# Designing a minibinder against a replication initiator domain

A phenylalanine near the end of a helix is the landmark of this site on a Lachnospiraceae protein, the Replication initiator A N-terminal domain-containing protein. A 65-residue minibinder meets the site with three strands and a loop. All structures here, and every gain, loss or tie, are estimates from computation, not measurements.

Target sequence: MEFRKFDYIDRVHSSQYDFIRIPKAMMDNDGFFGALSIQAKLLYGLLLDRMAVSMKNHWMDEQNRAYIIYPIKEIAEDLSISQRKTSDYLSELEQFGLIEKKQRGQGKPSILYVKNFVYENV

Starting binder: DEERERLKRKAAEIARRFMRERGYTAEKVIVYPLKNGKYVVVVKFKEDGELRTLYLELSREELEQ

Co-folded model of the target and the binder:
């Protein structure tokens, strides 16, 4: 039998959290980023977290662009959702232009470029 | 509804014209109606062999002109 309770947050506990960061700019669902589902925004935050691994491992292409290797199966496991839903949310991000998938030859995993959510007005 | 679809077509037309004026052909144009009444247009085009993305945000007023 397992017993659980939740305590109030205090100074002793305030520094022990691990977070996935979702850009605050994407939280305005009525404006520009309202084109994206909440689930796609969560996925984008997870992909940003994966970028820290990319930077640590110096995964860069020939044009000095950082990329990640994050198979759909792993993403689905990390989010506890189906691979079909994972693919759908990735497609939302790709269609909107926040990621770019690049296929590599057989036997090599696909890579993802994660685009900066900060855009320039023209 | 008919009005939304009309405005989406108009937004796509504006975006394709915007790209043509700059010497590009849009490979893909996707229009998102927003809850605030504006429309975001995602334009994908090729520049020097690479796929690029440009965004237009259009008000209803701009779509009616």
């Amino acid at each position: 039998m397992e017993f659980r309770k939740f305590d109030y947050i205090d100074r002793v506990h305030s520094s022990q959290y691990d977070f996935i960061r979702i850009p605050k700019a994407m939280m305005d669902n009525d404006g520009f980023f309202g084109a994206l589902s909440i689930q796609a925004k969560l996925l984008y935050g997870l992909l940003l977290d994966r970028m820290a691994v990319s930077m640590k491992n110096h995964w860069m292409d020939e044009q000095n662009r950082a990329y990640i290797i994050y198979p759909i199966k792993e993403i689905a496991e990390d989010l506890s959702i189906s691979q079909r839903k994972t693919s759908d949310y990735l497609s939302e991000l790709e269609q909107f232009g926040l990621i770019e998938k690049k296929q590599r030859g057989q036997g090599k995993p696909s890579i993802l470029y994660v685009k900066n959510f900060v855009y320039e007005n023209v | 509804d008919e009005e939304r679809e009309r405005l989406k077509r108009k937004a796509a037309e504006i975006a394709r014209r915007f790209m043509r004026e700059r010497g590009y052909t849009a490979e893909k144009v996707i229009v998102y109606p927003l809850k605030n009444g504006k429309y975001v247009v995602v334009v994908k085009f090729k520049e020097d062999g690479e796929l690029r993305t440009l965004y237009l945000e259009l008000s209803r007023e701009e779509l009616e002109q």

Substitutions are always in the binder. Each candidate is compared with the parent sequence, the best design up to that point.

## The strands facing target Gln95 and Phe96

Does Ile30Phe/Lys44His make a better or a worse binder?

Prediction: A worse one. Both new side chains still lie against target Gln95, but His44 keeps only the hydrogen bond to that residue's backbone, dropping the one to target Glu94. Farther off, binder Lys35 and Asn36 loosen their hold on target Asp30. Neither substitution can be blamed individually.

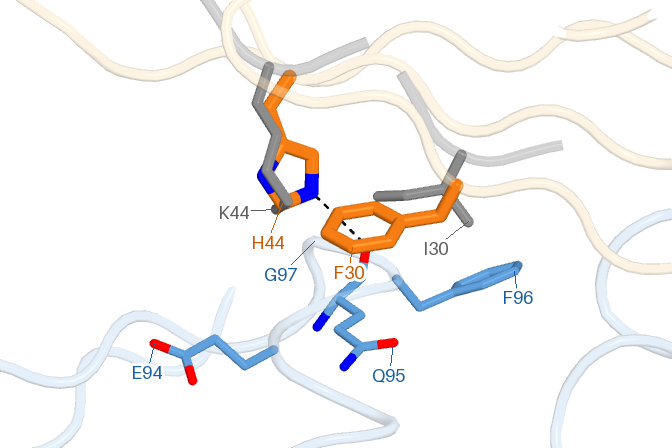
Ile30Phe/Lys44His near target Glu94, Gln95 and Phe96, with old side chains gray, new ones orange and target residues blue. Here and below, any dashes link polar atoms that lie close in one sampled model; the text counts only contacts that most of the models share.

What does Tyr32Phe/Lys35Tyr/Glu50Ile mean for target engagement?

Prediction: Probably much weaker engagement. No reliable binding arrangement emerges. In the parent, Tyr32 hydrogen-bonds to target Gln95, Lys35 rests on target Asp30, and Glu50 forms a salt bridge with target Arg65. Removing the hydroxyl and both charges may sacrifice too much polar complementarity.

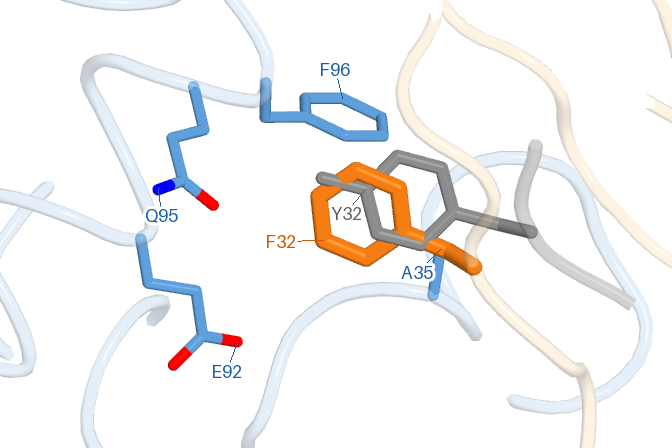
Tyr32Phe beside target Ala35, Gln95 and Phe96.

Would one expect Tyr32Phe/Val42Ile to bind less well than the parent sequence?

Prediction: Yes, far less well. The model cannot place this candidate with confidence. Binder Tyr32 and Val42 both touch target Phe96, so a larger isoleucine might crowd that ring, though the missing hydroxyl could also matter.

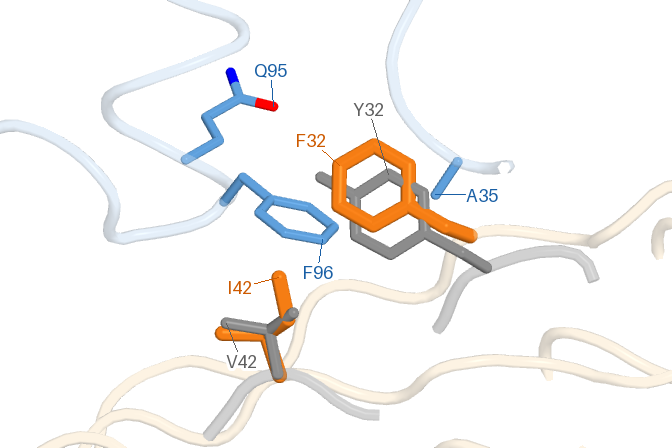
Tyr32Phe/Val42Ile around target Ala35, Gln95 and Phe96.

## Around target Asp30, Gly31 and Phe32

What happens to binding with Leu34His/Lys35Ile/Lys44Leu?

Prediction: It gets much weaker. The complex becomes uncertain. Leu34 originally sits against target Gly31 and Lys35 against target Asp30. Leucine at binder position 44 also lacks the donor group with which lysine reaches the backbone of target Glu94 and Gln95.

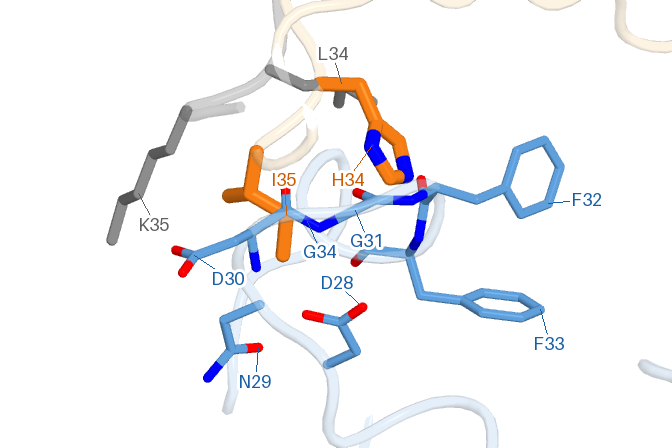
Leu34His/Lys35Ile, overlaid on the parent's pose, near target Asp30, Gly31 and Phe32.

Is Leu34Lys/Val40Ala/Glu50Arg a step up or down?

Prediction: A large step down. No convincing placement is found. The candidate puts a charge by target Gly31, trims the valine touching target Phe32, and sets an arginine opposite target Arg65. Lost packing and charge repulsion are both plausible causes.

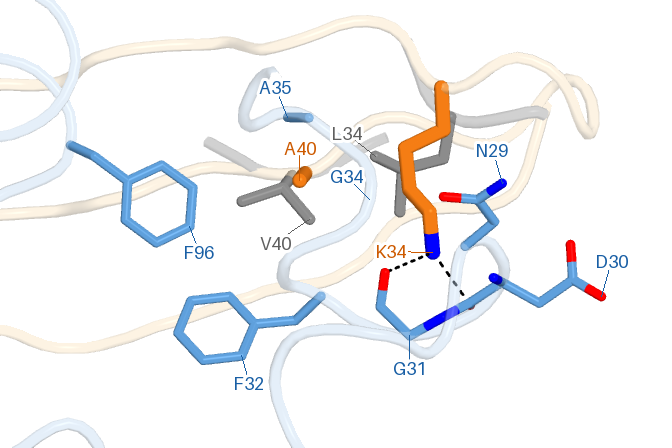
Leu34Lys/Val40Ala near target Gly31, Phe32 and Ala35.

How does Ile30Thr/Leu34Asn affect engagement?

Prediction: It probably falls sharply. The binder's position is unresolved. Nonpolar side chains that cover target Gln95 and Gly31 give way to polar ones, which may be costly to bury without hydrogen-bond partners.

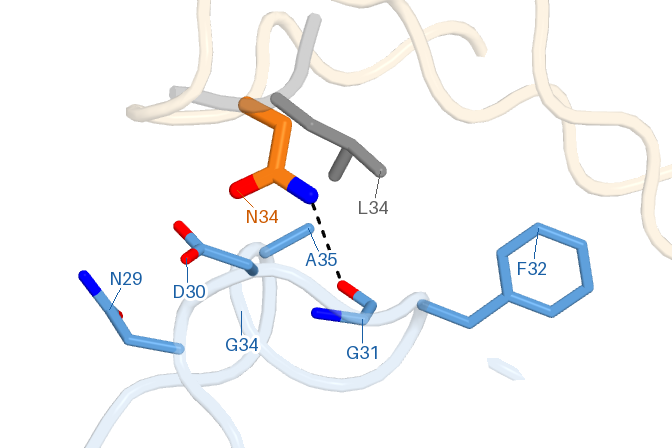
Leu34Asn near target Gly31, Gly34 and Ala35.

## Across the face of the sheet

Should Ile30Phe/Tyr55His bind less well than the parent?

Prediction: No, better binding is expected. Phe30 lies on target Gln95, as isoleucine did. Like tyrosine, His55 touches target Phe32 and Phe96 and hydrogen-bonds to the latter's backbone. These unchanged contacts do not explain the gain. Both substitutions enter the parent sequence.

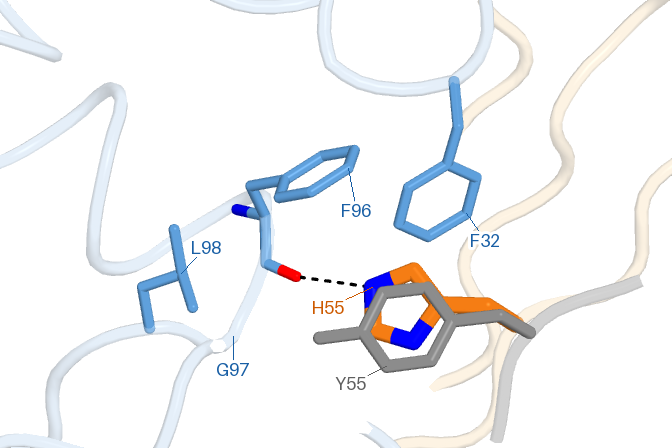
Tyr55His beside target Phe32, Phe96 and Gly97.

What happens if we go with Glu47Asp?

Prediction: Binding is roughly unchanged. Neither acid makes lasting contact with the target, so shortening this strand residue presumably matters little. The parent keeps Glu47.

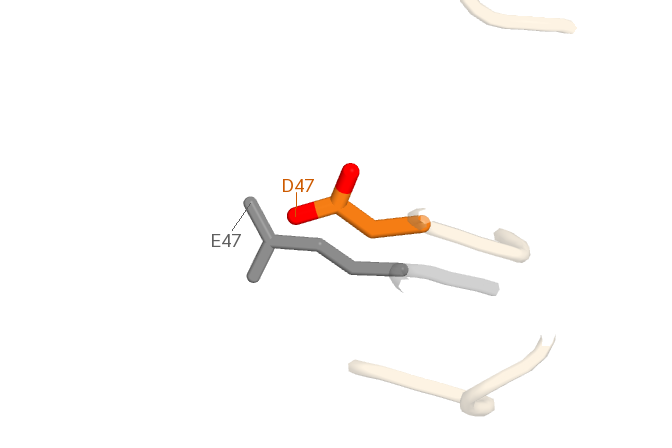
Glu47Asp, with no target residue close enough to show.

Does Tyr32Trp/Leu34Gln/Lys44Gln give a better or a worse binder?

Prediction: A far worse one. No dependable complex forms in the model. Tryptophan may fit poorly where tyrosine meets target Ala35, Gln95 and Phe96. Meanwhile, glutamines replace the leucine on target Gly31 and Ala35 and the lysine bonded to the target backbone.

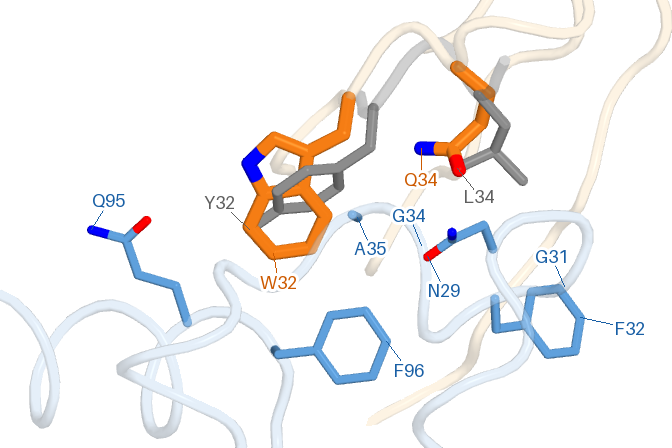
Tyr32Trp/Leu34Gln near target Gly31, Ala35, Gln95 and Phe96.

What follows for engagement from Lys35Tyr/Lys44Tyr?

Prediction: Probably a steep decline. Tyr35 lets go of target Asp30, and binder Asn36 loses its packing and backbone-to-backbone hydrogen bond there. Tyr44 bonds to the backbone of target Glu94 but abandons Gln95. New contacts, including binder His55 with target Tyr119, apparently do not compensate.

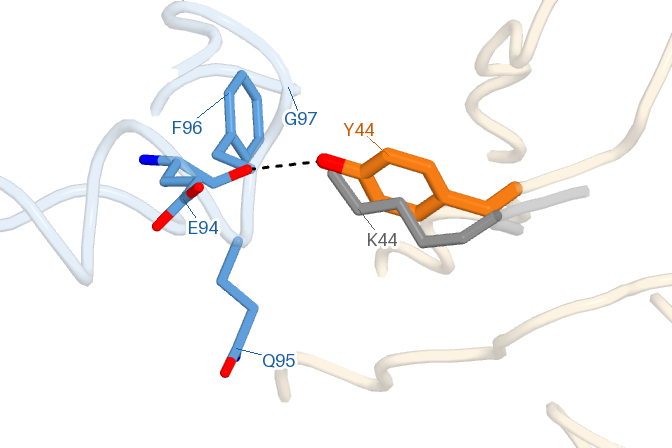
Lys44Tyr beside target Glu94, Gln95 and Phe96.

Would one anticipate weaker binding from Lys35Ser/Asn36Thr/Val42Arg?

Prediction: Yes, much weaker. The candidate has no trustworthy docked position. It changes the loop residues that meet target Asp30 and brings a long, charged side chain to target Phe96, where valine offers compact nonpolar contact. Either could be disruptive.

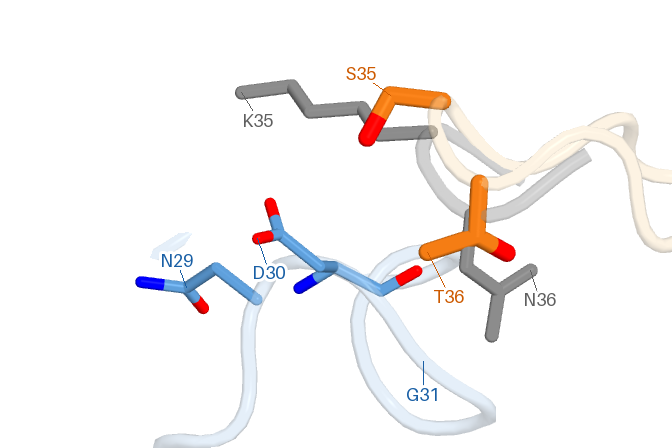
Lys35Ser/Asn36Thr, overlaid on the parent's pose, near target Asn29, Asp30 and Gly31.

What does Tyr32Thr do to binding?

Prediction: It weakens it. Threonine still touches target Ala35 but loses the packing on target Phe96 and the hydrogen bond to target Gln95. The binder loop's hold on target Asp30 also slips. This lone substitution suggests that tyrosine's reach between the target helices is useful.

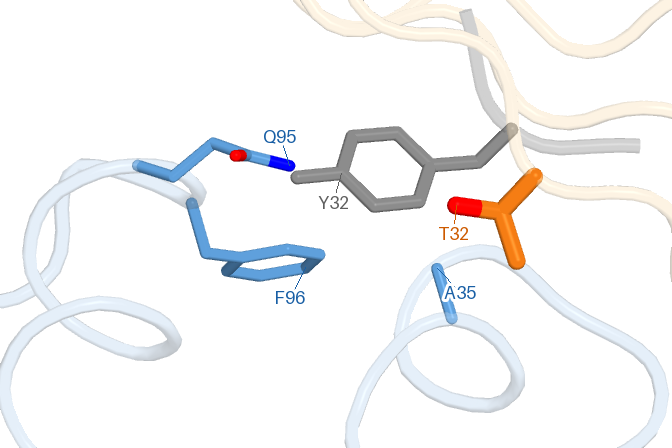
Tyr32Thr beside target Ala35, Gln95 and Phe96.

## The third strand and its neighbors

Does Glu57Met make the binder better or worse?

Prediction: Better. Glutamate only grazes target Phe32, whereas methionine settles against both it and target Gly31. A flexible, nonpolar side chain probably suits this surface more than an acid does. Binder Arg52 gains a salt bridge with target Glu120, although binder Tyr32 leaves target Phe96 and binder Lys35 leaves target Asp30. Met57 is carried forward.

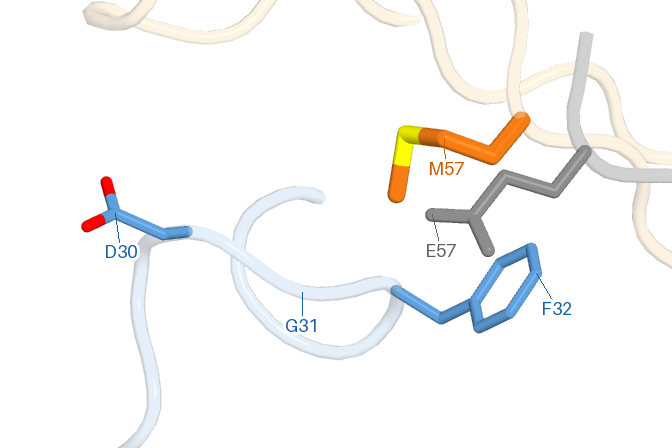
Glu57Met near target Asp30, Gly31 and Phe32.

What is the consequence of Pro33Gln/Val42Ala/Lys44His?

Prediction: Probably stronger engagement. Gln33, like proline, makes no persistent target contact. Ala42 still touches target Phe96, and His44 preserves the hydrogen bonds to the backbone of target Glu94 and Gln95. Binder Tyr32 regains target Phe96 while giving up its bond to target Gln95, and binder Leu51 adds a backbone hydrogen bond to target Lys115.

The smaller alanine may allow closer seating, but no substitution is isolated, and His44 also appeared in a candidate that fared worse. All three join the parent sequence.

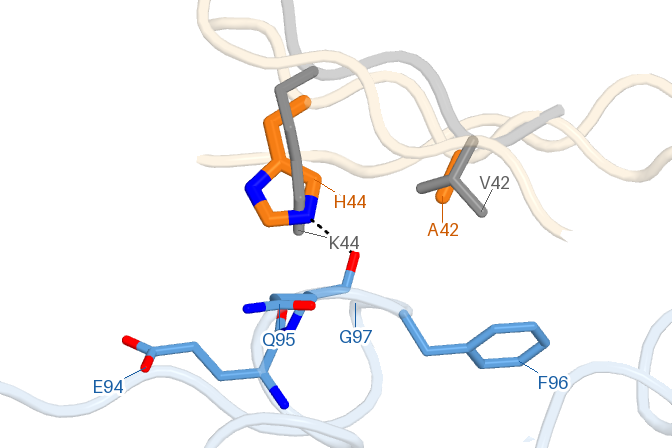
Val42Ala/Lys44His near target Glu94, Gln95 and Phe96.

Is Asn36Glu/Ala42Lys expected to trail the parent?

Prediction: Yes, by a wide margin. Its placement is uncertain. Glutamate lacks the amide donor that asparagine can offer the backbone of target Asp30, and may repel that acid. Lysine brings bulk and charge to target Phe96.

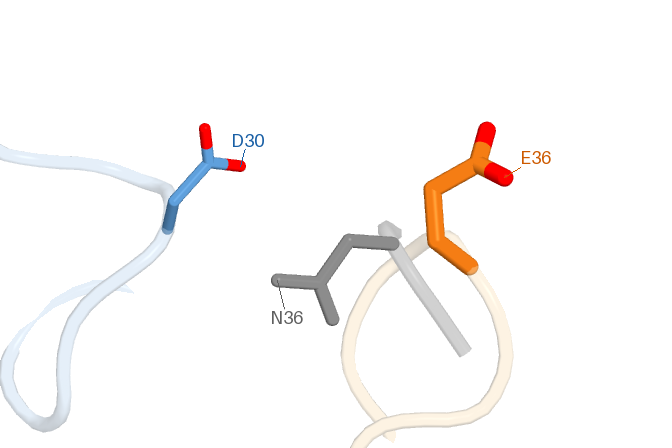
Asn36Glu, overlaid on the parent's pose, beside target Asp30.

And what happens to binding with Leu51Gln?

Prediction: It stays about the same. The hydrogen bond to target Lys115 survives, presumably because it uses the binder's backbone. Binder His44 loses its bond to target Glu94 with little apparent cost. Leu51 stays.

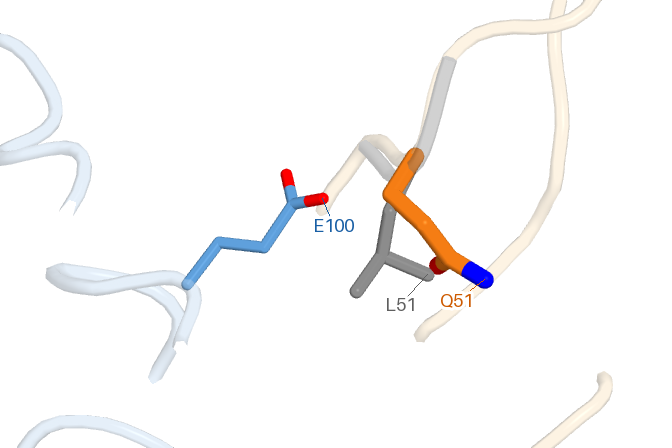
Leu51Gln near target Glu100.

## The whole interface

The best design carries Ile30Phe/Pro33Gln/Val42Ala/Lys44His/Tyr55His/Glu57Met. It is predicted to bind far better than the start, with a confidently modelled interface.

Final binder: DEERERLKRKAAEIARRFMRERGYTAEKVFVYQLKNGKYVVAVHFKEDGELRTLHLMLSREELEQ

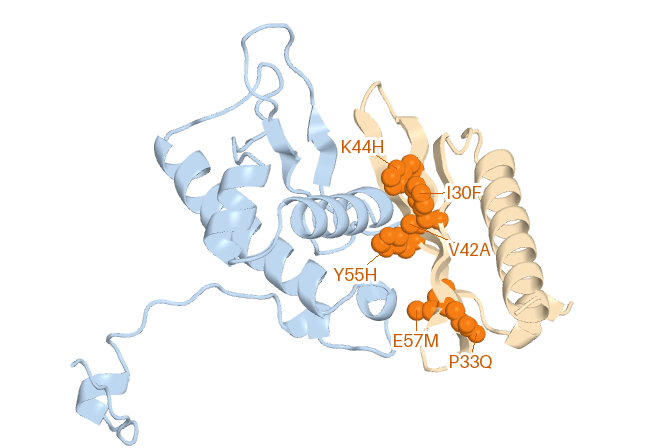
The final complex, with the target pale blue, the binder pale orange and side chains that differ from the start as orange spheres.

The predictions favor covering target Phe32, Ala35 and Phe96 with uncharged side chains: tyrosine at binder position 32, leucine at 34, valine at 40, a small residue at 42, histidine at 55 and methionine at 57. Tyr32 and Met57 have the clearest support, since those positions were changed alone.

Around this patch, the favored design lays Phe30 on target Gln95 and hydrogen-bonds to the target backbone through Asn36, His44 and His55. Binder Glu50 and Arg52 pair with target Arg65 and Glu120. Binder positions 47 and 51 tolerate the substitutions tried.

The predictions discourage shrinking binder Tyr32 to threonine. More tentatively, because the evidence comes from combined substitutions, they argue against polar residues at binder position 34, bulk or charge at 42, replacing Lys35 or Asn36 in the loop, and removing the acid at 50.